Client: The target is an SH3 domain-containing protein from Sordariales: MKLTSTLTLALPLLTFATPLTLNTRDAGTAKTCSINSQAVVNCRAGPSRDYSIVRIAQPQQQLSIQCMLDGEPIDGEKAWGYIPSWDCWLSIRWTDLGCKRALPTCS
The starting binder is a nanobody: QVQLQESGGGLVQPGGSLRLSCAASGFIDSIDIMRWYRQAPGEEREFVAFIHIPRSFTNYADSVKGRFTISRDNGKNTLYLQMNSLKPEDTAVYFCVATQKGSGYSWGQGTQVTVSS

The two are predicted to dock like this:
Amino acid sequence: MKLTSTLTLALPLLTFATPLTLNTRDAGTAKTCSINSQAVVNCRAGPSRDYSIVRIAQPQQQLSIQCMLDGEPIDGEKAWGYIPSWDCWLSIRWTDLGCKRALPTCS
Amino acid sequence: QVQLQESGGGLVQPGGSLRLSCAASGFIDSIDIMRWYRQAPGEEREFVAFIHIPRSFTNYADSVKGRFTISRDNGKNTLYLQMNSLKPEDTAVYFCVATQKGSGYSWGQGTQVTVSS
């Protein structure tokens, strides 16, 4: 007689409904920017490559960037944009040209 | 290693105020960014606020802007979260988080905030 234990793993499928977006978005302080890169772009815990990666942005992905702060230069670009929904920093080097001109300094 | 201890949580009525504290100890001189996160039952941890210590830059989740204020003391050992105009939706465990170059996140144990309706 073989004792066969069937391991029943009931993994609940965690589906998170995205909350309804409030119309209180401040259009004057945040900018939707596109990723202008052929490769994925790392969004990091701080404005330098020495910080751990929090999220990865895809080419052409649109992101809401609130402000920028000088950090480690990436190809001569010192500005890093803060993404509040992800709580991370991404080099402005990899964003569309309109993004750079529109963002305020983080203050 | 950094150790973080939150305090100041409790029960408060809607519209009330609380001030959370986070005492940092251990190797704290390399901490460049301090954060508050919160987690309601059955929810993911949600960003609340951060402070970039070298530039004194702060930012907030949209849900708390204008009501919450992150700050730190002159000695740089204690992080604060002043919470005003509290709502039932603010009920959560609040975590202090430290971020250092070359390291991941260091988390406190959390302090419970309950806003009764």
């Amino acid at each position: 007689m073989k004792l066969t234990s069937t391991l029943t793993l009931a993994l609940p499928l965690l589906t998170f409904a995205t909350p309804l977006t409030l119309n209180t978005r401040d259009a004057g302080t945040a900018k939707t920017c596109s990723i202008n890169s052929q490769a994925v772009v790392n969004c990091r815990a701080g404005p330098s490559r020495d910080y751990s990666i929090v999220r990865i942005a895809q080419p052409q992905q649109q992101l809401s960037i609130q402000c920028m702060l000088d950090g480690e230069p990436i190809d001569g670009e010192k500005a890093w944009g803060y993404i509040p929904s992800w709580d991370c920093w991404l080099s402005i080097r990899w964003t569309d040209l309109g993004c750079k001109r529109a963002l305020p300094t983080c203050s | 290693q950094v150790q973080l201890q939150e305090s100041g949580g409790g029960l408060v009525q809607p519209g009330g105020s609380l001030r959370l504290s986070c005492a940092a100890s251990g190797f704290i001189d390399s901490i460049d960014i301090m954060r508050w996160y919160r987690q309601a039952p059955g929810e993911e941890r949600e960003f609340v606020a951060f402070i970039h210590i070298p530039r004194s830059f702060t930012n907030y989740a949209d849900s708390v802007k204008g009501r919450f204020t992150i700050s730190r003391d002159n000695g740089k050992n204690t992080l604060y979260l002043q919470m005003n105009s509290l709502k039932p939706e603010d009920t959560a465990v609040y975590f202090c988080v430290a971020t250092q170059k070359g390291s991941g996140y260091s988390w406190g144990q959390g302090t419970q905030v309950t806003v009764s309706s």
Where do they meet?

Consultant: The site spans the target's strand residues Gln66, Cys67, Leu69, Tyr82, Asp87 and Trp89, plus loop residues around Ala45 to Ser52 and the terminal Cys106 and Ser107. Numbering runs sequentially along each chain, without an antibody scheme. All structures and binding outcomes here are computed, and none is measured.

Client: Take R35K with Q100K. In the binder, CDR1's Arg35 forms a salt bridge with target Asp87 and hydrogen-bonds to the target's Ala45 backbone. CDR3's Gln100 grazes target Tyr51.

Consultant: The mutant ranks lower, with no reliable pose. Lysine keeps the charge but may not bridge both partners as arginine's branched tip does. The starting design remains the parent, meaning the best so far.

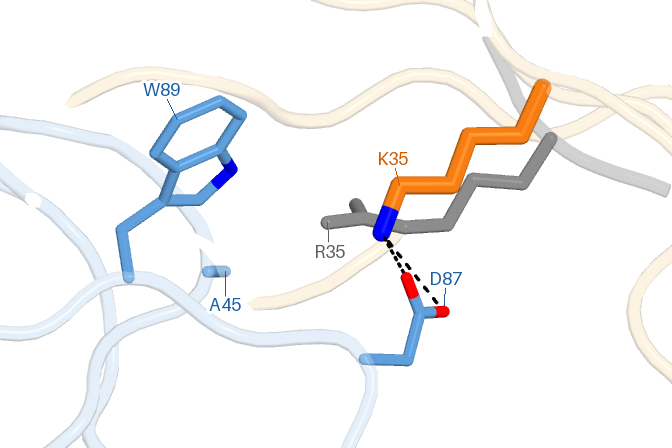
R35K near target Ala45, Asp87 and Trp89, with the old side chain gray, the new one orange and target residues blue. These views use one predicted model apiece and draw its polar contacts as dashes; some don't hold up in repeat predictions, and the text doesn't count them.

Client: What about R35A, K101H and S103I? In CDR3, Lys101 lies against target Asp50 and Tyr51, and Ser103 brushes target Ser52.

Consultant: Predicted affinity decreases, and the placement is uncertain. Alanine cannot form Arg35's salt bridge, though the other replacements may also contribute.

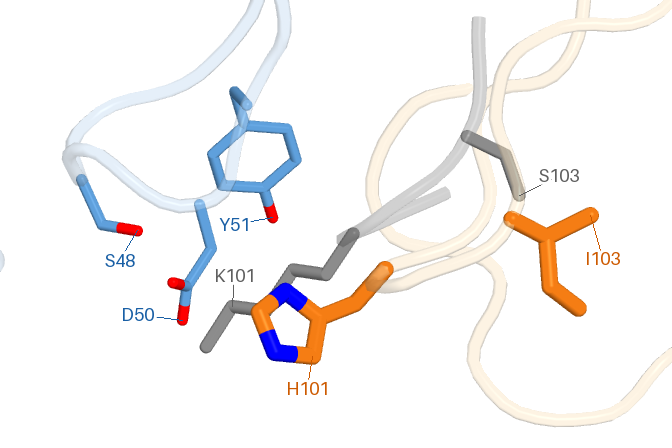
K101H and S103I, overlaid on the parent's pose, near target Ser48, Asp50 and Tyr51.

Client: And R35K with F57N and N59S? In CDR2, Phe57 rests on target Cys67, Trp89, Cys106 and Ser107, while Asn59 hydrogen-bonds to target Gln66 and touches Tyr82.

Consultant: The modelled interface deteriorates, leaving no dependable pose. Besides the loss of Arg35, smaller polar residues probably cover this largely hydrophobic patch poorly.

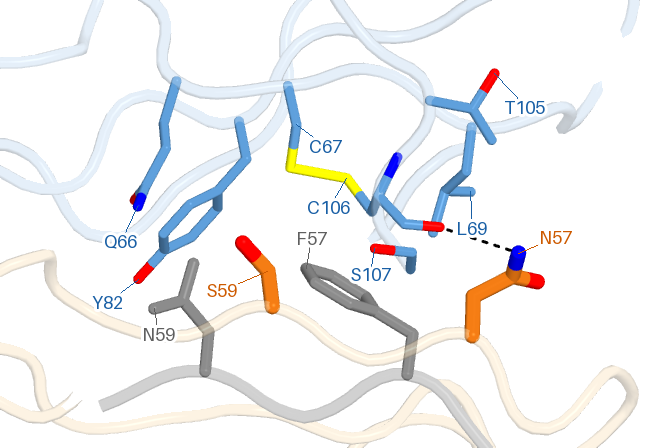
F57N and N59S near target Gln66, Cys67, Leu69, Tyr82 and Cys106.

Client: Next come R35G, F50T and K101R. CDR2's Phe50 sits against target Tyr82 and Trp89.

Consultant: This ranks lower, without a trustworthy pose. Arg101 preserves a positive charge, but losing both the Asp87 salt bridge and an aromatic ring may outweigh that.

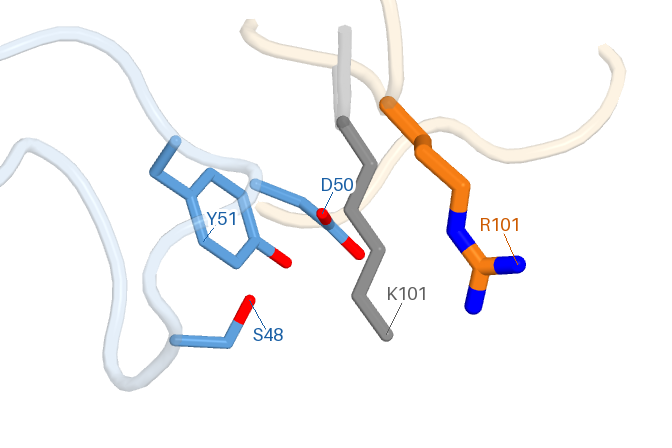
K101R, overlaid on the parent's pose, near target Ser48, Asp50 and Tyr51.

Client: How about I28T, R55G and Y105R? Ile28 in CDR1 has no lasting contact, Arg55 in CDR2 skims target Leu69, and Tyr105 in CDR3 leans on target Ala45.

Consultant: The combination is predicted to diminish binding, and its pose is unresolved. A charge beside nonpolar Ala45 might fit badly, but the cause is unclear.

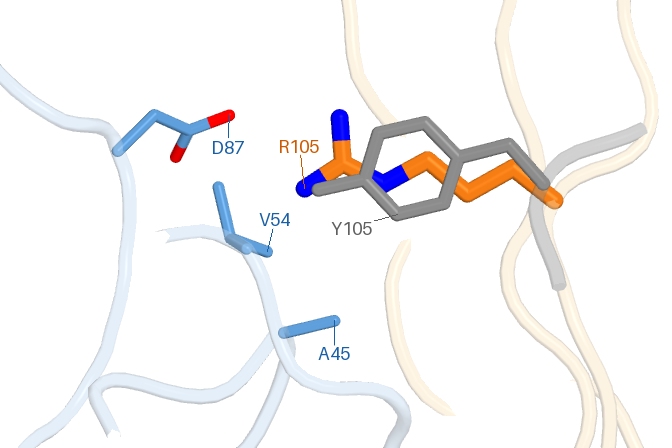
Y105R, overlaid on the parent's pose, near target Ala45, Val54 and Asp87.

Client: Consider R35Y, F50M and S103D, where the old residues meet target Ala45 and Asp87, Tyr82 and Trp89, and Ser52, respectively.

Consultant: Predicted affinity decreases, with no credible placement. Tyrosine offers Asp87 no countercharge, and methionine lacks a flat aromatic face, so either could be responsible.

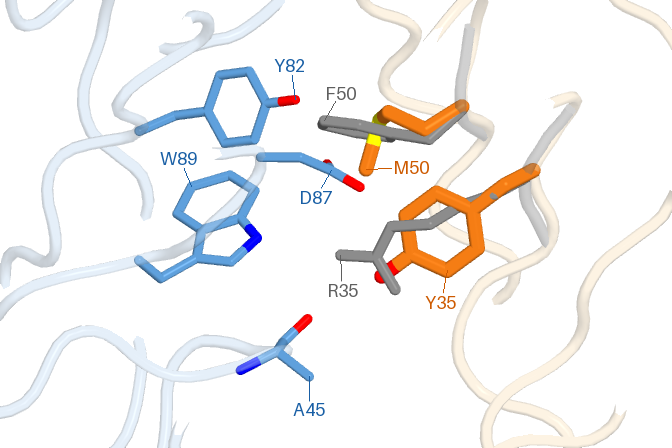
R35Y and F50M, overlaid on the parent's pose, near target Ala45, Tyr82, Asp87 and Trp89.

Client: What of H52F, G102K and Y105I? CDR2's His52 touches target Leu69, CDR3's Gly102 shares a backbone hydrogen bond with target Asp50, and Tyr105 meets target Ala45.

Consultant: The modelled interface improves greatly, and this becomes the parent. Phe52 contacts target Pro47 as well as Leu69. Lys102 keeps the backbone bond and also lies against Asp50, while Ile105 only grazes Ala45 and Ser52. The binder's Arg55 gains a hydrogen bond to the target's Asp70 backbone. A greasier ring on nonpolar residues and a positive charge near an acid plausibly help, though neither is isolated.

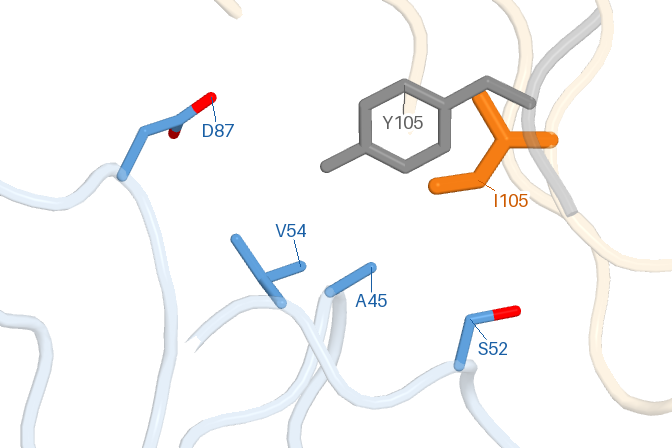
Y105I near target Ala45, Ser52, Val54 and Asp87.

Client: Now F52L, F57M and T99I. Phe52 covers target Pro47 and Leu69, Phe57 the patch around target Trp89, and CDR3's Thr99 touches target Tyr51.

Consultant: The mutant ranks far lower and has no reliable pose. All the new residues are hydrophobic, which suggests that shape matters too.

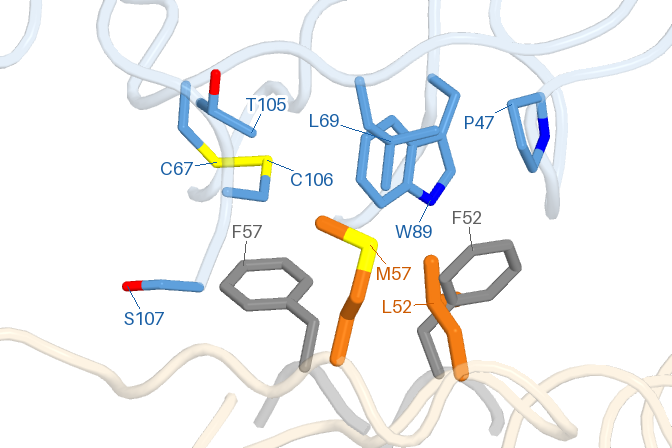
F57M and F52L near target Pro47, Cys67, Leu69, Trp89 and Cys106.

Client: And D29S in CDR1 with P54D in CDR2? Neither old residue steadily touches the target.

Consultant: Predicted affinity increases, and both are carried forward. The new residues make no steady contact either, but the binder's Phe52 now reaches target Trp89. An indirect adjustment of the loops could explain it.

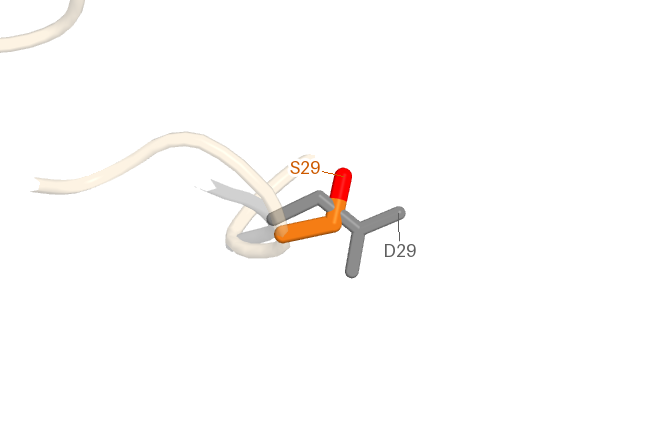
D29S, with no target residue close enough to draw.

Client: Take F52Y, S56Q and K101I. Phe52 meets target Pro47, Leu69 and Trp89, CDR2's Ser56 brushes target Ser107, and Lys101 adjoins target Asp50 and Tyr51.

Consultant: These are predicted to diminish binding sharply, and the pose is uncertain. Tyrosine may push a hydroxyl into nonpolar surroundings, while isoleucine removes the charge beside Asp50.

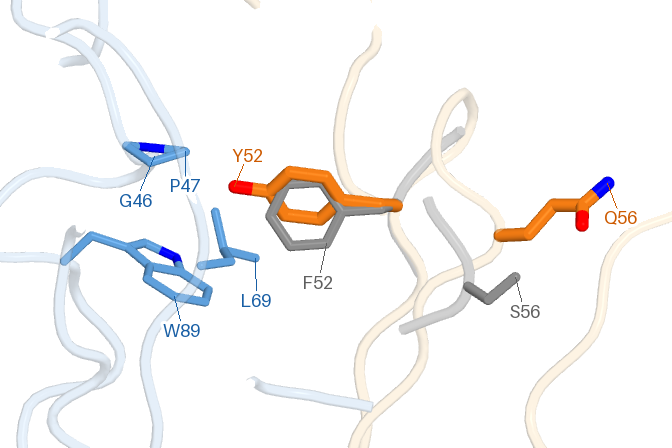
F52Y and S56Q near target Gly46, Pro47, Leu69 and Trp89.

Client: What happens with F57N and Q100F? Phe57 spans target Cys67, Trp89, Cys106 and Ser107, and Gln100 skims target Tyr51.

Consultant: The modelled interface deteriorates markedly. Asn57 touches Leu69 and hydrogen-bonds to the Cys106 backbone of the target, and Phe100 still only skims Tyr51. The binder's Arg55 and Ile105 lose their packing against target Leu69 and Ala45, respectively. A hydrogen bond seems a poor substitute for the ring's broad coverage.

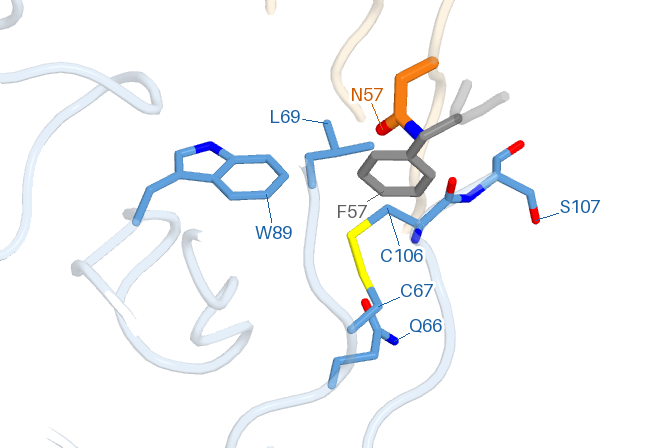
F57N near target Cys67, Leu69, Trp89, Cys106 and Ser107.

Client: Next are D32E, K102G and G104P. CDR1's Asp32 hydrogen-bonds to target Tyr51 and lies against it, Lys102 holds target Asp50, and CDR3's Gly104 grazes target Ser52.

Consultant: Predicted affinity decreases steeply, with no dependable pose. Glutamate's extra length may spoil the Tyr51 bond, and glycine gives up side-chain contact with Asp50.

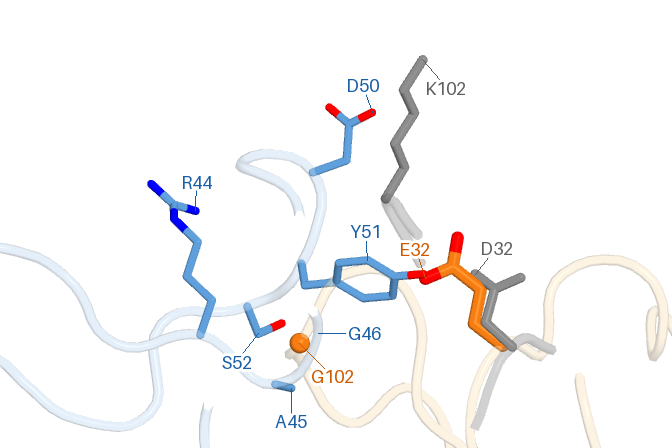
K102G and D32E, overlaid on the parent's pose, near target Ala45, Asp50, Tyr51 and Ser52.

Client: How about R55E, K102Q and G104T? Arg55 contacts target Leu69 and the Asp70 backbone, with Lys102 and Gly104 as just described.

Consultant: It ranks lower. Glu55 makes no steady contact, Gln102 keeps only the backbone bond, and Thr104 barely reaches target Ser52. The binder's Ser103 gains a backbone hydrogen bond to Ser52, but Phe52 leaves target Pro47. Losing positive charge near the target's aspartates may be the cost.

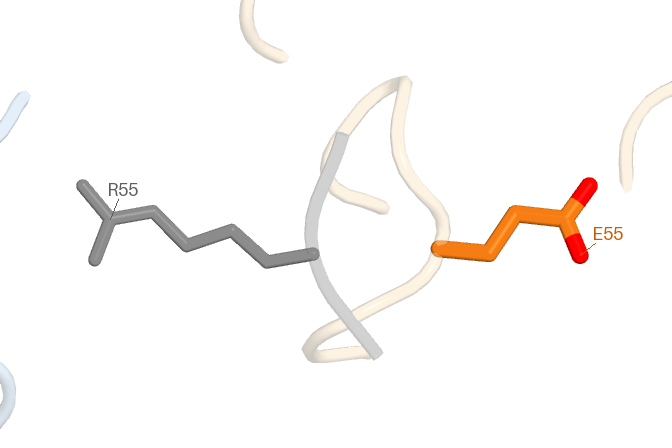
R55E, with the parent overlaid on the mutant's pose and no target residue close enough to draw.

Client: And N59M with K101F? Asn59 hydrogen-bonds to target Gln66, and Lys101 rests on target Asp50 and Tyr51.

Consultant: The pair is predicted to diminish binding substantially. Met59 lies against target Gln66 and Tyr82, and Phe101 retains lysine's neighbours. The hydrogen bond and the charge are gone, however, so packing alone appears insufficient.

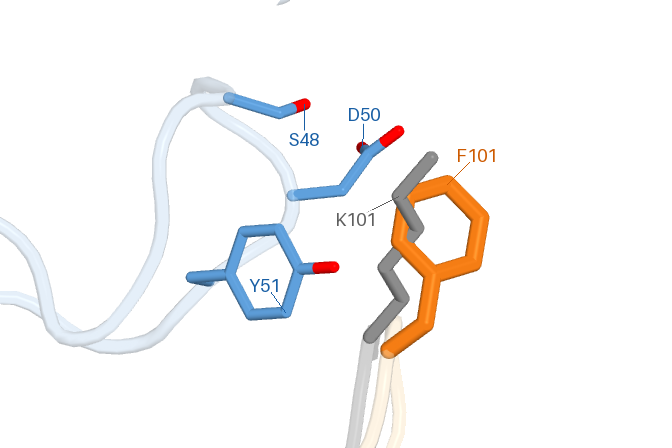
K101F near target Ser48, Asp50 and Tyr51.

Client: Consider I53W with G104P. CDR2's Ile53 has no stable contact, and Gly104 brushes target Ser52.

Consultant: This ranks higher and becomes the parent. Trp53 makes no steady contact, and Pro104 still just brushes Ser52. The binder's Phe52 loses target Pro47, and Arg55 loses target Leu69 and Asp70, so contacts do not explain the gain. Proline may stiffen CDR3, although it also appears in the lower-ranked mutant with D32E and K102G.

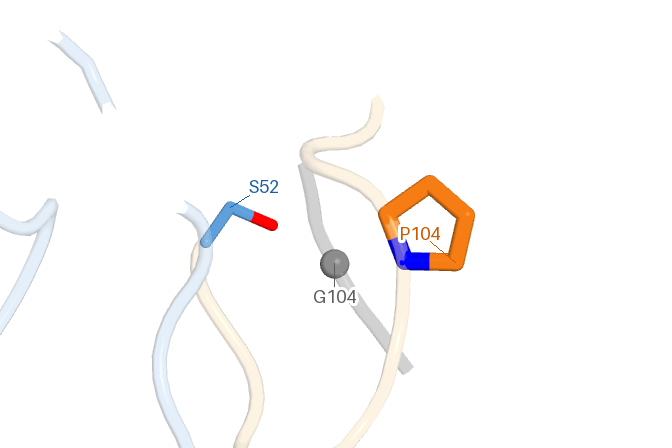
G104P near target Ser52.

Client: What about F50E and K101M? Phe50 sits on target Tyr82, and Lys101 on target Asp50 and Tyr51.

Consultant: The modelled interface deteriorates severely, and no pose is trustworthy. An acid probably suits the aromatic surface poorly, and methionine mimics lysine's length without its charge.

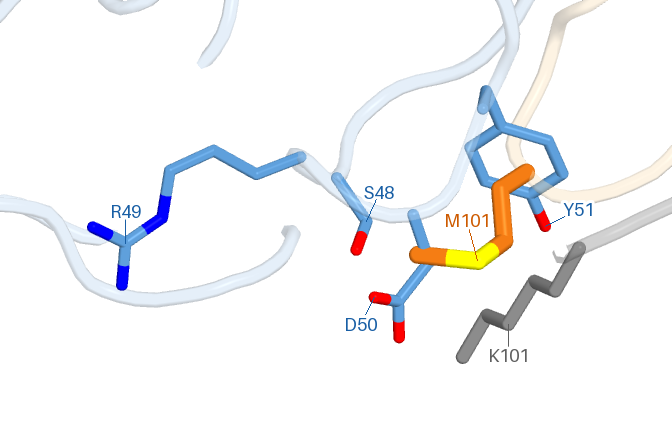
K101M, overlaid on the parent's pose, near target Ser48, Arg49, Asp50 and Tyr51.

Client: And F57R with S103Q? Phe57 covers target Cys67, Trp89, Cys106 and Ser107, while Ser103 has a backbone hydrogen bond to target Ser52.

Consultant: Predicted affinity decreases greatly, and the pose shifts. Arg57 contacts only target Leu69 and Gln103 merely grazes Ser52, although the binder's Phe50 picks up target Trp89. Again, giving up the ring at 57 looks costly.

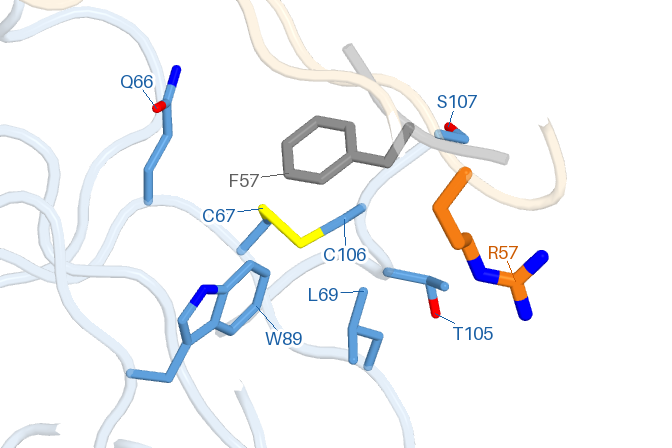
F57R near target Cys67, Leu69, Trp89, Cys106 and Ser107.

Client: Which design is best overall?

Consultant: The one carrying D29S, H52F, I53W, P54D, G102K, G104P and Y105I. It ranks far higher than the start, with a confidently predicted interface. Its sequence is: QVQLQESGGGLVQPGGSLRLSCAASGFISSIDIMRWYRQAPGEEREFVAFIFWDRSFTNYADSVKGRFTISRDNGKNTLYLQMNSLKPEDTAVYFCVATQKKSPISWGQGTQVTVSS

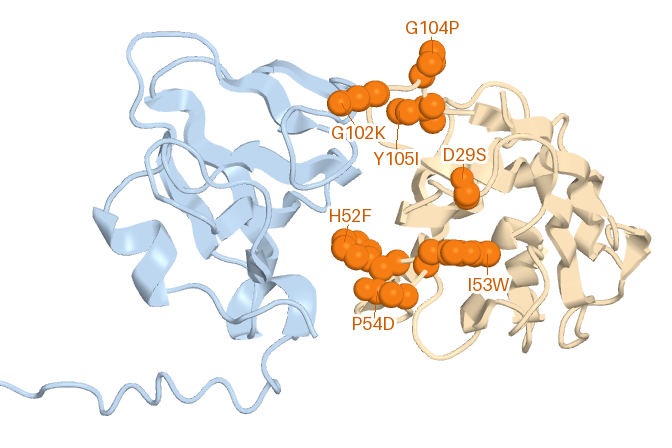
The final complex, with the target pale blue, the binder pale orange and side chains that differ from the start as orange spheres.

Client: So what does this target want from a binder?

Consultant: The predictions favor Arg35 paired with target Asp87, supported by the framework's Tyr37 and Phe47. They favor phenylalanines at 50, 52 and 57 over the target's Tyr82, Leu69, Trp89 and Cys67, with Asn59 hydrogen-bonding to target Gln66. In CDR3, they favor lysines at 101 and 102 beside target Asp50, with Thr99 against target Ala45 and Tyr51, and backbone bonds from 102 and 103 to target Asp50 and Ser52.

They argue against replacing Arg35, trading those rings for polar or aliphatic side chains, or removing the lysines' charges. Every mutant changes several residues, so these preferences are inferred from patterns.